Researcher: The target is a conserved two-component regulatory protein from Bdellovibrio: MEQHGKRLLLVEDDQGLREVLTEELQERGFQVKAYADMPSVAELSEIDWALLDLRVGSENGLELLKDLKTRHPQVKVVMMSGFGSVASAVKAMQLGAHNFIAKPVTVEMILRAFSDQAENMELPEEEISLARMEREYIDYVLQSSEGNITQAAKKLGLHRQSLQRKLRKNIPRK

The starting minibinder is: SKEFERRAERVFKEFFETVKELRENADKYSKHQRRTFRRAIRHNHRILRRMRRRLYRLLREERRRRQ

Modelled complex:
Amino acid sequence: MEQHGKRLLLVEDDQGLREVLTEELQERGFQVKAYADMPSVAELSEIDWALLDLRVGSENGLELLKDLKTRHPQVKVVMMSGFGSVASAVKAMQLGAHNFIAKPVTVEMILRAFSDQAENMELPEEEISLARMEREYIDYVLQSSEGNITQAAKKLGLHRQSLQRKLRKNIPRK
Amino acid sequence: SKEFERRAERVFKEFFETVKELRENADKYSKHQRRTFRRAIRHNHRILRRMRRRLYRLLREERRRRQ
Repeated sequence: MEQHGKRLLLVEDDQGLREVLTEELQERGFQVKAYADMPSVAELSEIDWALLDLRVGSENGLELLKDLKTRHPQVKVVMMSGFGSVASAVKAMQLGAHNFIAKPVTVEMILRAFSDQAENMELPEEEISLARMEREYIDYVLQSSEGNITQAAKKLGLHRQSLQRKLRKNIPRK
Repeated sequence: SKEFERRAERVFKEFFETVKELRENADKYSKHQRRTFRRAIRHNHRILRRMRRRLYRLLREERRRRQ
């Protein structure tokens, strides 16, 4: 992985992680500018890559992503997040992020996330089934309603008969 | 226990609703974006499976305490 001379912005409020990532990225030849807080985008010039935590203190890293892509549309931005929710990933990608990764992270994961090669080298082995996810949520709501179909249907926004029909269907466990 | 239950419900609901929207609007996203979403979906599913096991245990314990 040839990354010599690339200028990388790192925004991460966790001191330990920030220091480890900075050291490891510098060993790989990056020129790292690391911040614990949201930096001023107006003072950021000549940045090739940006690695942004979704949560920086009490602030939302998506605002920085938006500002960066507005002022520096050629910067590759990768977002990282402790939870890594699908909703956060969708929002980040819609705002122009190059990629989104979930903690815990390694430098290898970071480099792959910036590389176009990650898309060609690692394919998901199995797609998640929406039907399976729907059934898992239904089961949760039904259990929290102690088997009360009427109450569970109300929570799910379904008519009682619609819920009963969904419960009779066989759902693959894969 | 009730705080965890509310948090878990929000997480499950958000996940389900987001995946449904991605399925219904898949043609609006690039191949790269869809691959990223699939990775996030797989990651979240692993987390939700672990949360579900803990949640079911807590719900059983809560039912015992109410009786």

Where do they meet?

Modeller: The binder's two helices cover a largely nonpolar target patch around Val86, Val90 and Met93, an acidic loop around Glu127, and a helix bearing Met133, Tyr137 and Tyr140. Here, residues numbered up to 67 are the binder's, and higher ones the target's. All structures and binding effects are computed and would need confirming by experiment.

Researcher: What do p.Glu5Asp, p.Phe37Tyr, p.Arg42Ile and p.Arg66Tyr do to complex formation? Phe37 rests on Ala89, Val90 and Met93, Glu5 grazes Tyr140, Arg42 grazes Glu125, and Arg66 has no steady partner.

Modeller: It is predicted to be disfavoured. No reliable pose emerges, though a hydroxyl may suit Phe37's nonpolar surroundings poorly.

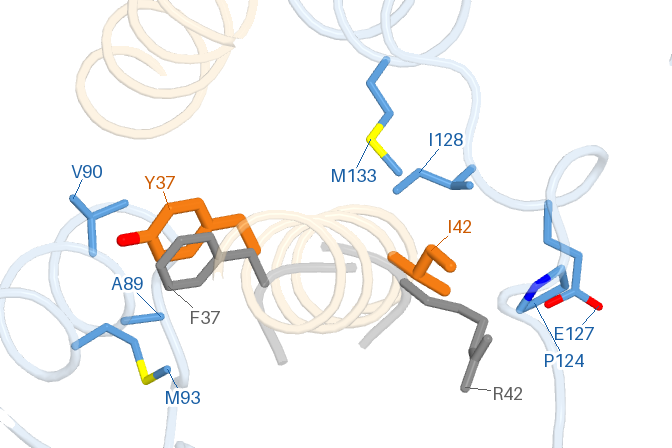
The edits p.Phe37Tyr and p.Arg42Ile, with old side chains gray, new ones orange, and target residues including Met93 and Ile128 blue. These views use one predicted model apiece and draw its polar contacts as dashes; the text follows the consensus of the predictions, so the two can differ.

Researcher: Do p.Leu22Tyr, p.Arg35Ala, p.Ile41Leu and p.Leu55Ile enhance binding? The original residues meet Val90, Glu119, Val86 and Tyr140, respectively.

Modeller: No, predicted binding is diminished. The pose is uncertain, but alanine cannot keep Arg35's salt bridge, which may contribute.

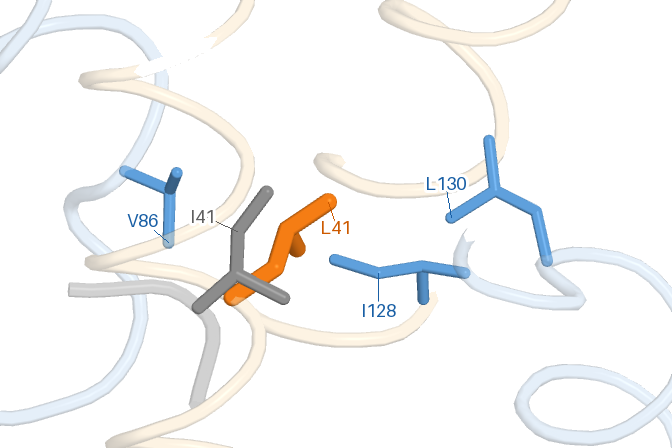
The edit p.Ile41Leu beside target Val86, Ile128 and Leu130.

Researcher: Is affinity gained or lost with p.Phe12Tyr and p.Thr18Phe? Phe12 lies against Tyr137 and Tyr140, and Thr18 against Val86.

Modeller: The variant is predicted to lose affinity. It has no dependable placement, so crowding by the bulkier Phe18 is only a guess.

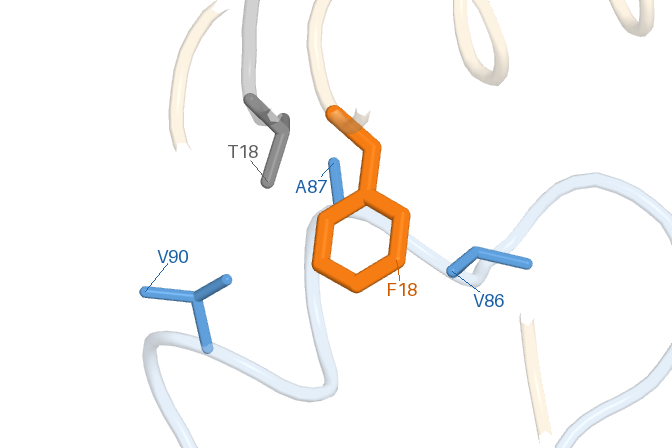
The edit p.Thr18Phe beside target Val86, Ala87 and Val90.

Researcher: Which way do p.Gln33Ser, p.Arg42Glu, p.Asn44Ser and p.Arg52Lys push binding? Gln33 touches Met93, Arg42 grazes Glu125, Asn44 hydrogen-bonds to the Gly84 and Val86 backbone, and Arg52 pairs with Glu136.

Modeller: Downward, in the prediction, with the pose unresolved. Serine may be too short to reach that backbone, and Glu42 may repel the acidic loop.

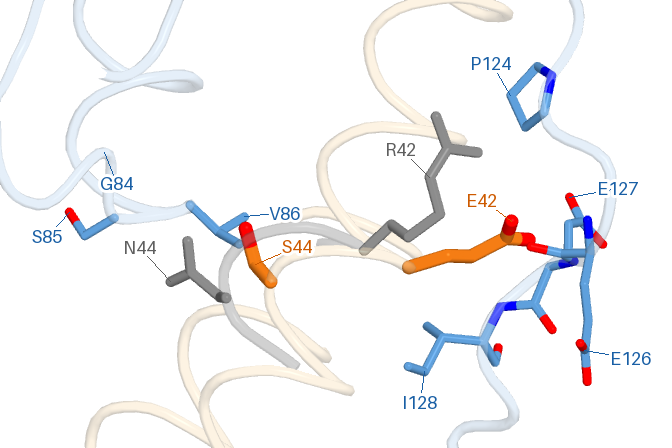
The edits p.Asn44Ser and p.Arg42Glu, overlaid on the earlier pose, near target Gly84, Val86 and Glu127.

Researcher: Predict complex formation with p.Glu9Asp, p.Phe12Trp and p.Tyr56Phe. Glu9 touches Tyr140, Phe12 both Tyr137 and Tyr140, and Tyr56 Gln143.

Modeller: It is predicted to be favoured, making this the current lead. Asp9 hydrogen-bonds to Tyr140, Trp12 spans Glu136 and both tyrosines, and Phe56 meets Tyr140, Gln143 and Ser144. Together they probably enclose Tyr140 better.

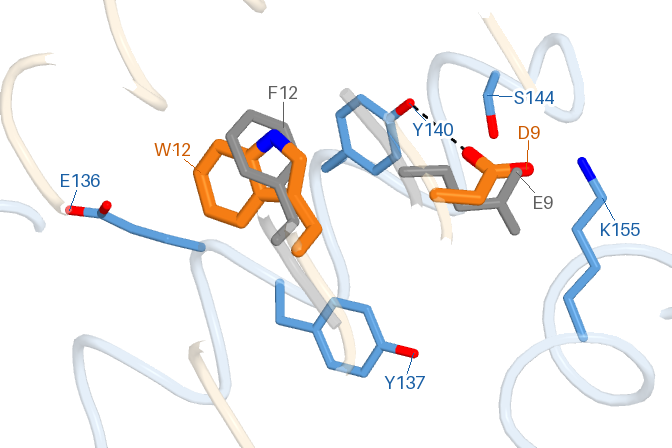
The edits p.Phe12Trp and p.Glu9Asp beside target Glu136, Tyr137 and Tyr140.

Researcher: Is binding enhanced by p.Lys13Leu, p.Gln33Phe, p.Thr36Ile and p.Asn44Thr? Lys13 touches Tyr137, Gln33 and Thr36 touch Met93, and Asn44 holds the target backbone.

Modeller: No, it is predicted to be greatly diminished. No trustworthy pose results; losing Asn44's amide is one possible cause.

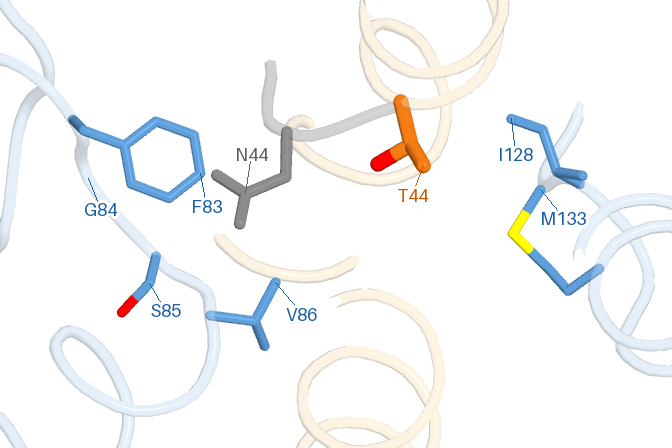
The edit p.Asn44Thr, overlaid on the earlier pose, near target Gly84, Ser85 and Val86.

Researcher: Does p.Thr36Val alone gain or lose affinity? Thr36, in the second helix, contacts Met93 and Phe100 and hydrogen-bonds to Asn99.

Modeller: It gains predicted affinity and is kept. Val36 retains only the Met93 contact. Swapping hydroxyl for methyl preserves shape, so a nonpolar surface beside methionine seems worth more than that hydrogen bond.

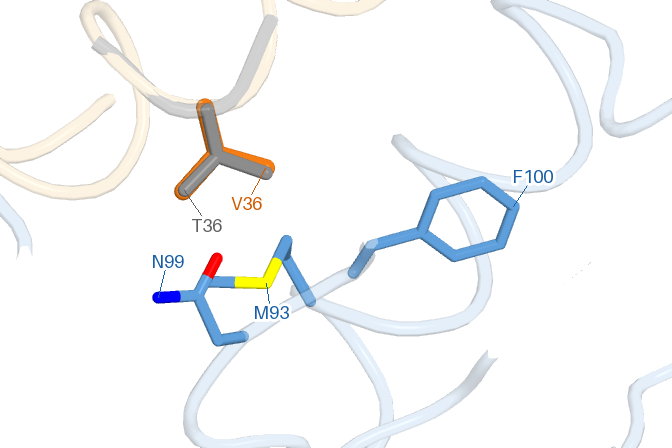
The edit p.Thr36Val beside target Met93, Asn99 and Phe100.

Researcher: Where do p.His45Leu and p.Ile47Gln push binding? His45 touches Ile128 and hydrogen-bonds to Glu136; Ile47 now lacks a steady partner.

Modeller: Sharply upward, by prediction, and both join the current lead. Leu45 settles against Met133, and Gln47 against Phe83. Leucine plausibly suits the greasy methionine, while glutamine may better tolerate partial exposure, but their contributions cannot be separated.

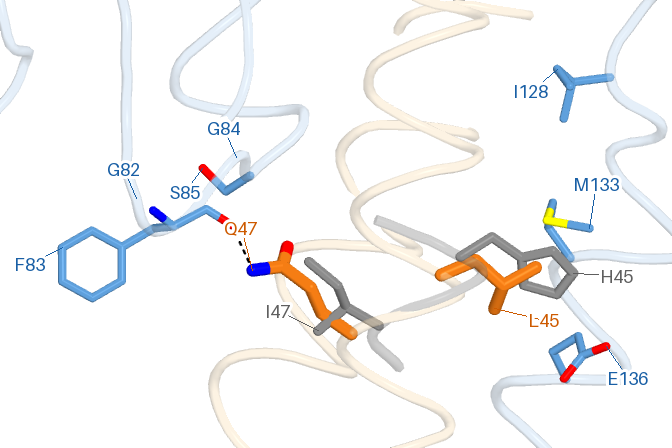
The edits p.His45Leu and p.Ile47Gln near target Phe83, Met133 and Glu136.

Researcher: How does complex formation respond to p.Glu5His and p.Arg52Leu? Glu5 skims Tyr140 and Ser144; Arg52 contacts Asp139 and Tyr140 and hydrogen-bonds to Gln143.

Modeller: It is predicted to be disfavoured. His5 hydrogen-bonds to Tyr140 while Asp9 stops doing so, and Leu52 touches Glu136, Tyr137 and Tyr140. The acidic neighbours may prefer arginine.

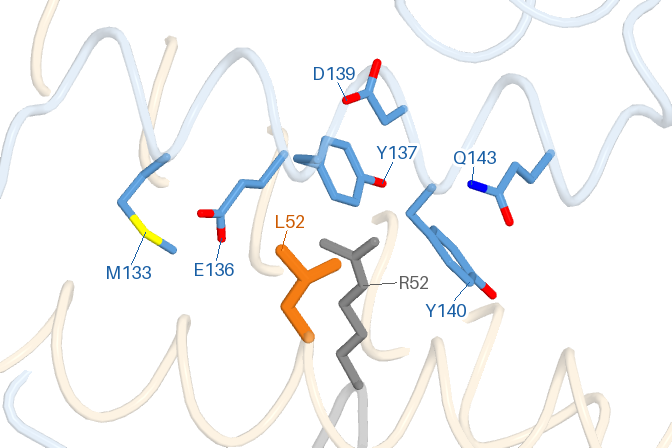
The edit p.Arg52Leu near target Glu136, Asp139 and Tyr140.

Researcher: Does p.Glu5His enhance binding alongside p.Val11Arg, p.Val19Ala and p.Leu59Met? Glu5 still skims Tyr140 and Ser144, Val19 touches Met133, and the others have no lasting contacts.

Modeller: Yes, predicted binding is enhanced, and all four carry forward. His5 meets Ser144, Arg11 Phe83, and Met59 Ser144 and Glu146, while Ala19 keeps Met133. The longer side chains probably extend the interface's edges.

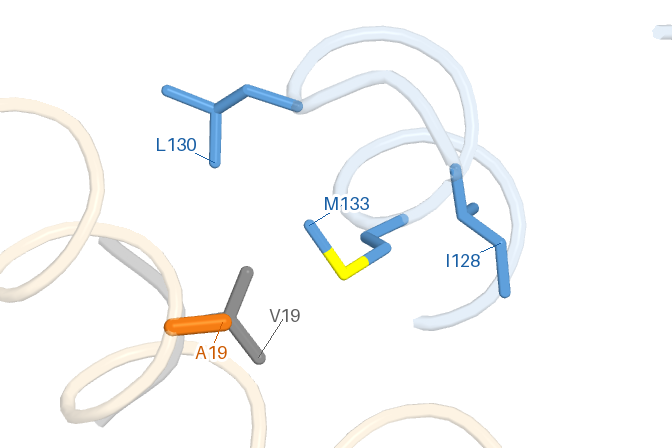
The edit p.Val19Ala beside target Ile128, Leu130 and Met133.

Researcher: Do p.Arg11Phe, p.Phe16Arg, p.Asn44Thr and p.Leu55Trp gain or lose affinity? Arg11 touches Phe83, Asn44 the Val86 backbone, and Leu55 Tyr140; Phe16 nestles among Leu130, Met133, Glu134 and Tyr137.

Modeller: A large loss is predicted. The binder shifts: Phe11 and Thr44 meet Met133, Trp55 spreads to Gln143 and Ser144, and Arg16 merely brushes Leu156. Putting charge into Phe16's largely nonpolar seat may drive this.

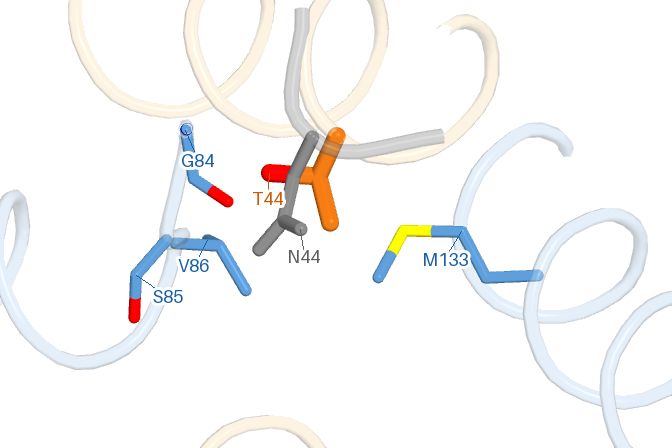
The edit p.Asn44Thr near target Gly84, Val86 and Met133.

Researcher: In which direction do p.Ala8Leu, p.Ala19Tyr, p.Ala40Tyr and p.Arg42His move binding? Ala8 grazes Tyr140, Ala19 touches Met133, Ala40 touches Val86, and Arg42 now pairs with Glu125.

Modeller: Downward, as modelled. Leu8 reaches Tyr140 and both new tyrosines hydrogen-bond to target backbone, but His42 disengages, and Arg23, Arg35 and Arg38 lose packing against glutamates. Added bulk apparently fails to repay those losses.

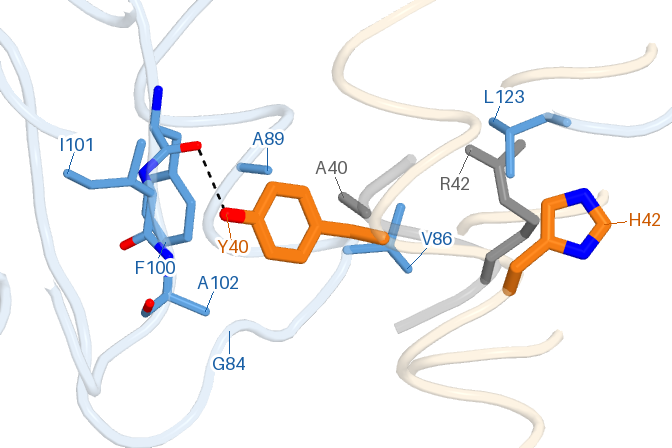
The edits p.Ala40Tyr and p.Arg42His near target Val86, Phe100 and Ala102.

Researcher: What is expected for complex formation with p.Arg35His, p.Asn44Leu and p.Arg52Tyr? The arginines pair with Glu119 and Glu136, and Asn44 bonds to the Val86 backbone.

Modeller: It is predicted to be strongly disfavoured. There is no credible pose, but removing charge pairing and a backbone hydrogen bond together is a likely reason.

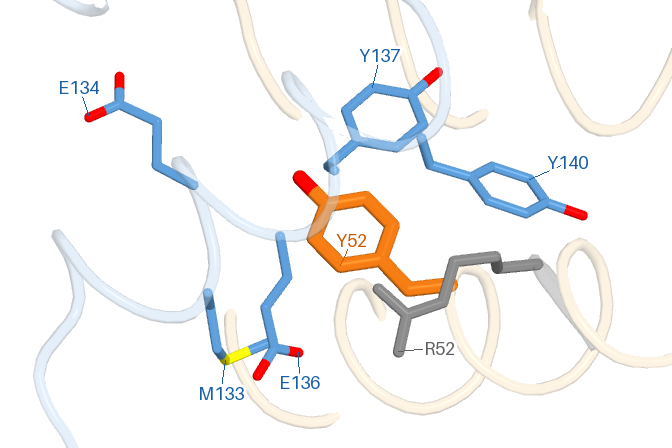
The edit p.Arg52Tyr near target Glu136, Tyr137 and Tyr140.

Researcher: Is binding enhanced by p.Leu22Lys, p.Tyr29Phe and p.Arg38Met? Leu22 touches Val90, Tyr29 in the binder's loop hydrogen-bonds to Gln94, and Arg38 lies along Glu127.

Modeller: No, predicted binding is much diminished. Met38 contacts Glu127 and Ile128, but Lys22 and Phe29 lose their partners. Lysine probably suits Val90 poorly, and phenylalanine lacks the bonding hydroxyl.

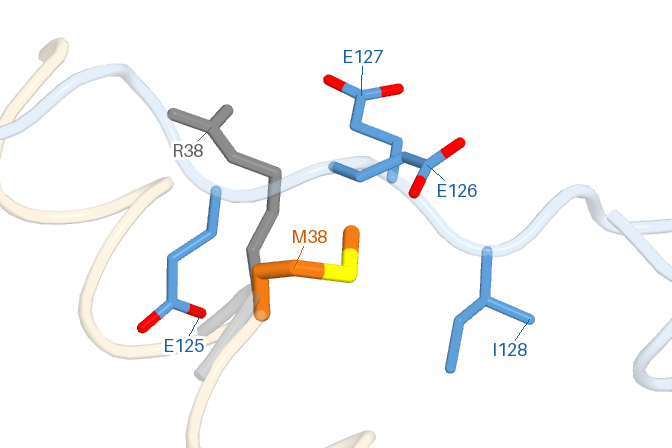
The edit p.Arg38Met beside target Glu127 and Ile128.

Researcher: Does affinity rise or fall with p.Trp12Tyr and p.Leu55Trp? Trp12 covers Glu136, Tyr137 and Tyr140; Leu55 touches Tyr140.

Modeller: Computed affinity falls. Tyr12 keeps only the tyrosines, Trp55 just grazes Ser144, and Met59 loses its contacts. Position 12 may now be underfilled, or 55 overfilled.

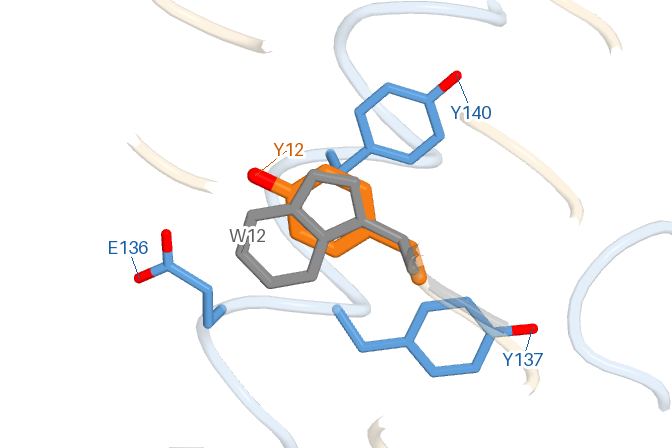
The edit p.Trp12Tyr beside target Glu136, Tyr137 and Tyr140.

Researcher: Which way does a step combining p.Arg11Leu, p.Glu21Trp, p.Arg23Phe and p.Ala40Val push binding? Arg11 touches Phe83, Glu21 nothing steadily, Arg23 Glu127, Ile128 and Leu130, and Ala40 Val86.

Modeller: Predicted binding stays about level, so the current lead stands. Leu11 keeps Phe83, Trp21 brushes Val90, Phe23 keeps only Leu130, and Val40 adds Ala89. Nonpolar packing may offset the lost salt bridges.

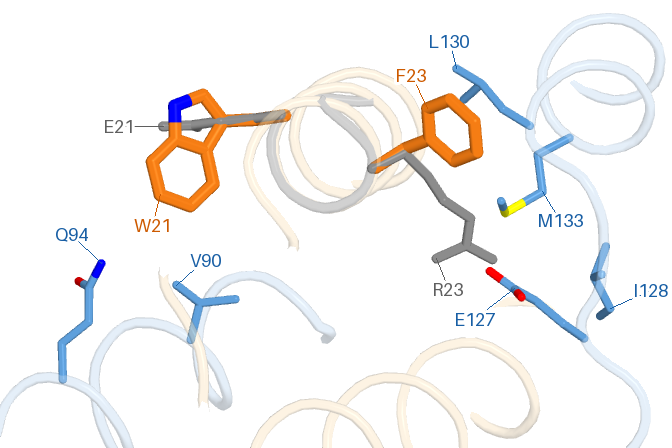
The edits p.Arg23Phe and p.Glu21Trp near target Val90, Glu127 and Leu130.

Researcher: Predict complex formation with p.Ala19Met and p.Phe37Val. Ala19 touches Met133; Phe37 covers Ala89, Val90 and Met93.

Modeller: It is predicted to be heavily disfavoured. Met19 adds Ile128, but Val37 reaches only Val90, and Arg23 loses Glu127. Valine probably underfills the patch, though methionine could also disturb its neighbours.

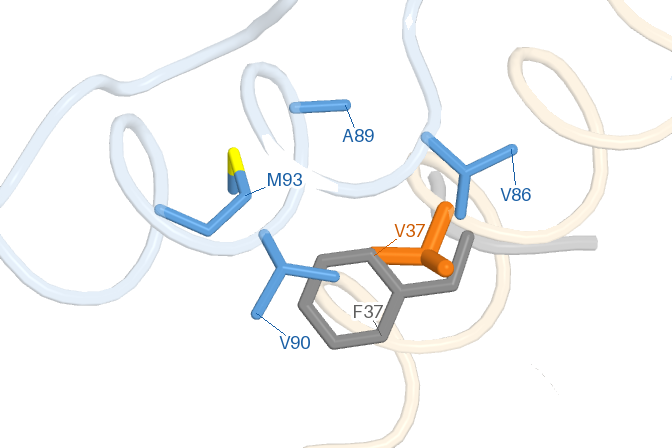
The edit p.Phe37Val beside target Ala89, Val90 and Met93.

Researcher: Which design is best overall?

Modeller: The current lead, predicted to bind far better than the start. It carries p.Glu5His, p.Glu9Asp, p.Val11Arg, p.Phe12Trp, p.Val19Ala, p.Thr36Val, p.His45Leu, p.Ile47Gln, p.Tyr56Phe and p.Leu59Met: SKEFHRRADRRWKEFFETAKELRENADKYSKHQRRVFRRAIRHNLRQLRRMRRRLFRLMREERRRRQ

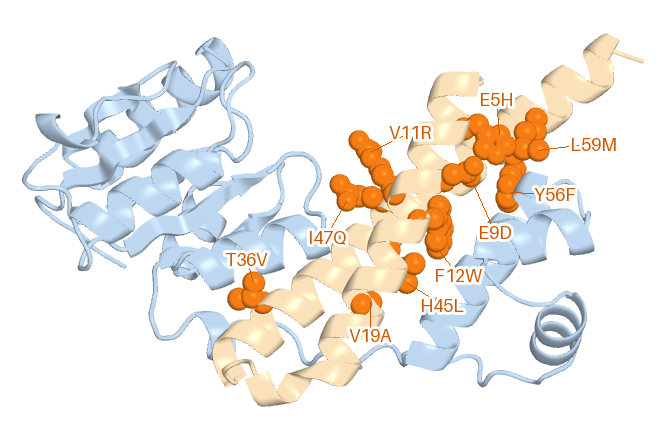
The final complex, with the target pale blue, the binder pale orange, and side chains changed from the start as orange spheres.

Researcher: What does this target want from a binder?

Modeller: The predictions favour aromatic Trp12, Phe16 and Phe56 along the target's Tyr140 helix, with Leu45 alongside and Asp9 supplying hydrogen bonds. The Val90 and Met93 patch suits nonpolar Leu22, Val36 and Phe37. Amides at 44 and 47 engage target backbone, Tyr29's hydroxyl suits Gln94, and arginines at 35, 42 and 52 match target glutamates.

They disfavour variants that put charge at 16 or 22, replace Phe37 or Asn44, enlarge 19 or 55, or remove those arginines, sometimes despite new contacts. Only p.Thr36Val is assessed alone, so the other preferences are inferred from grouped edits.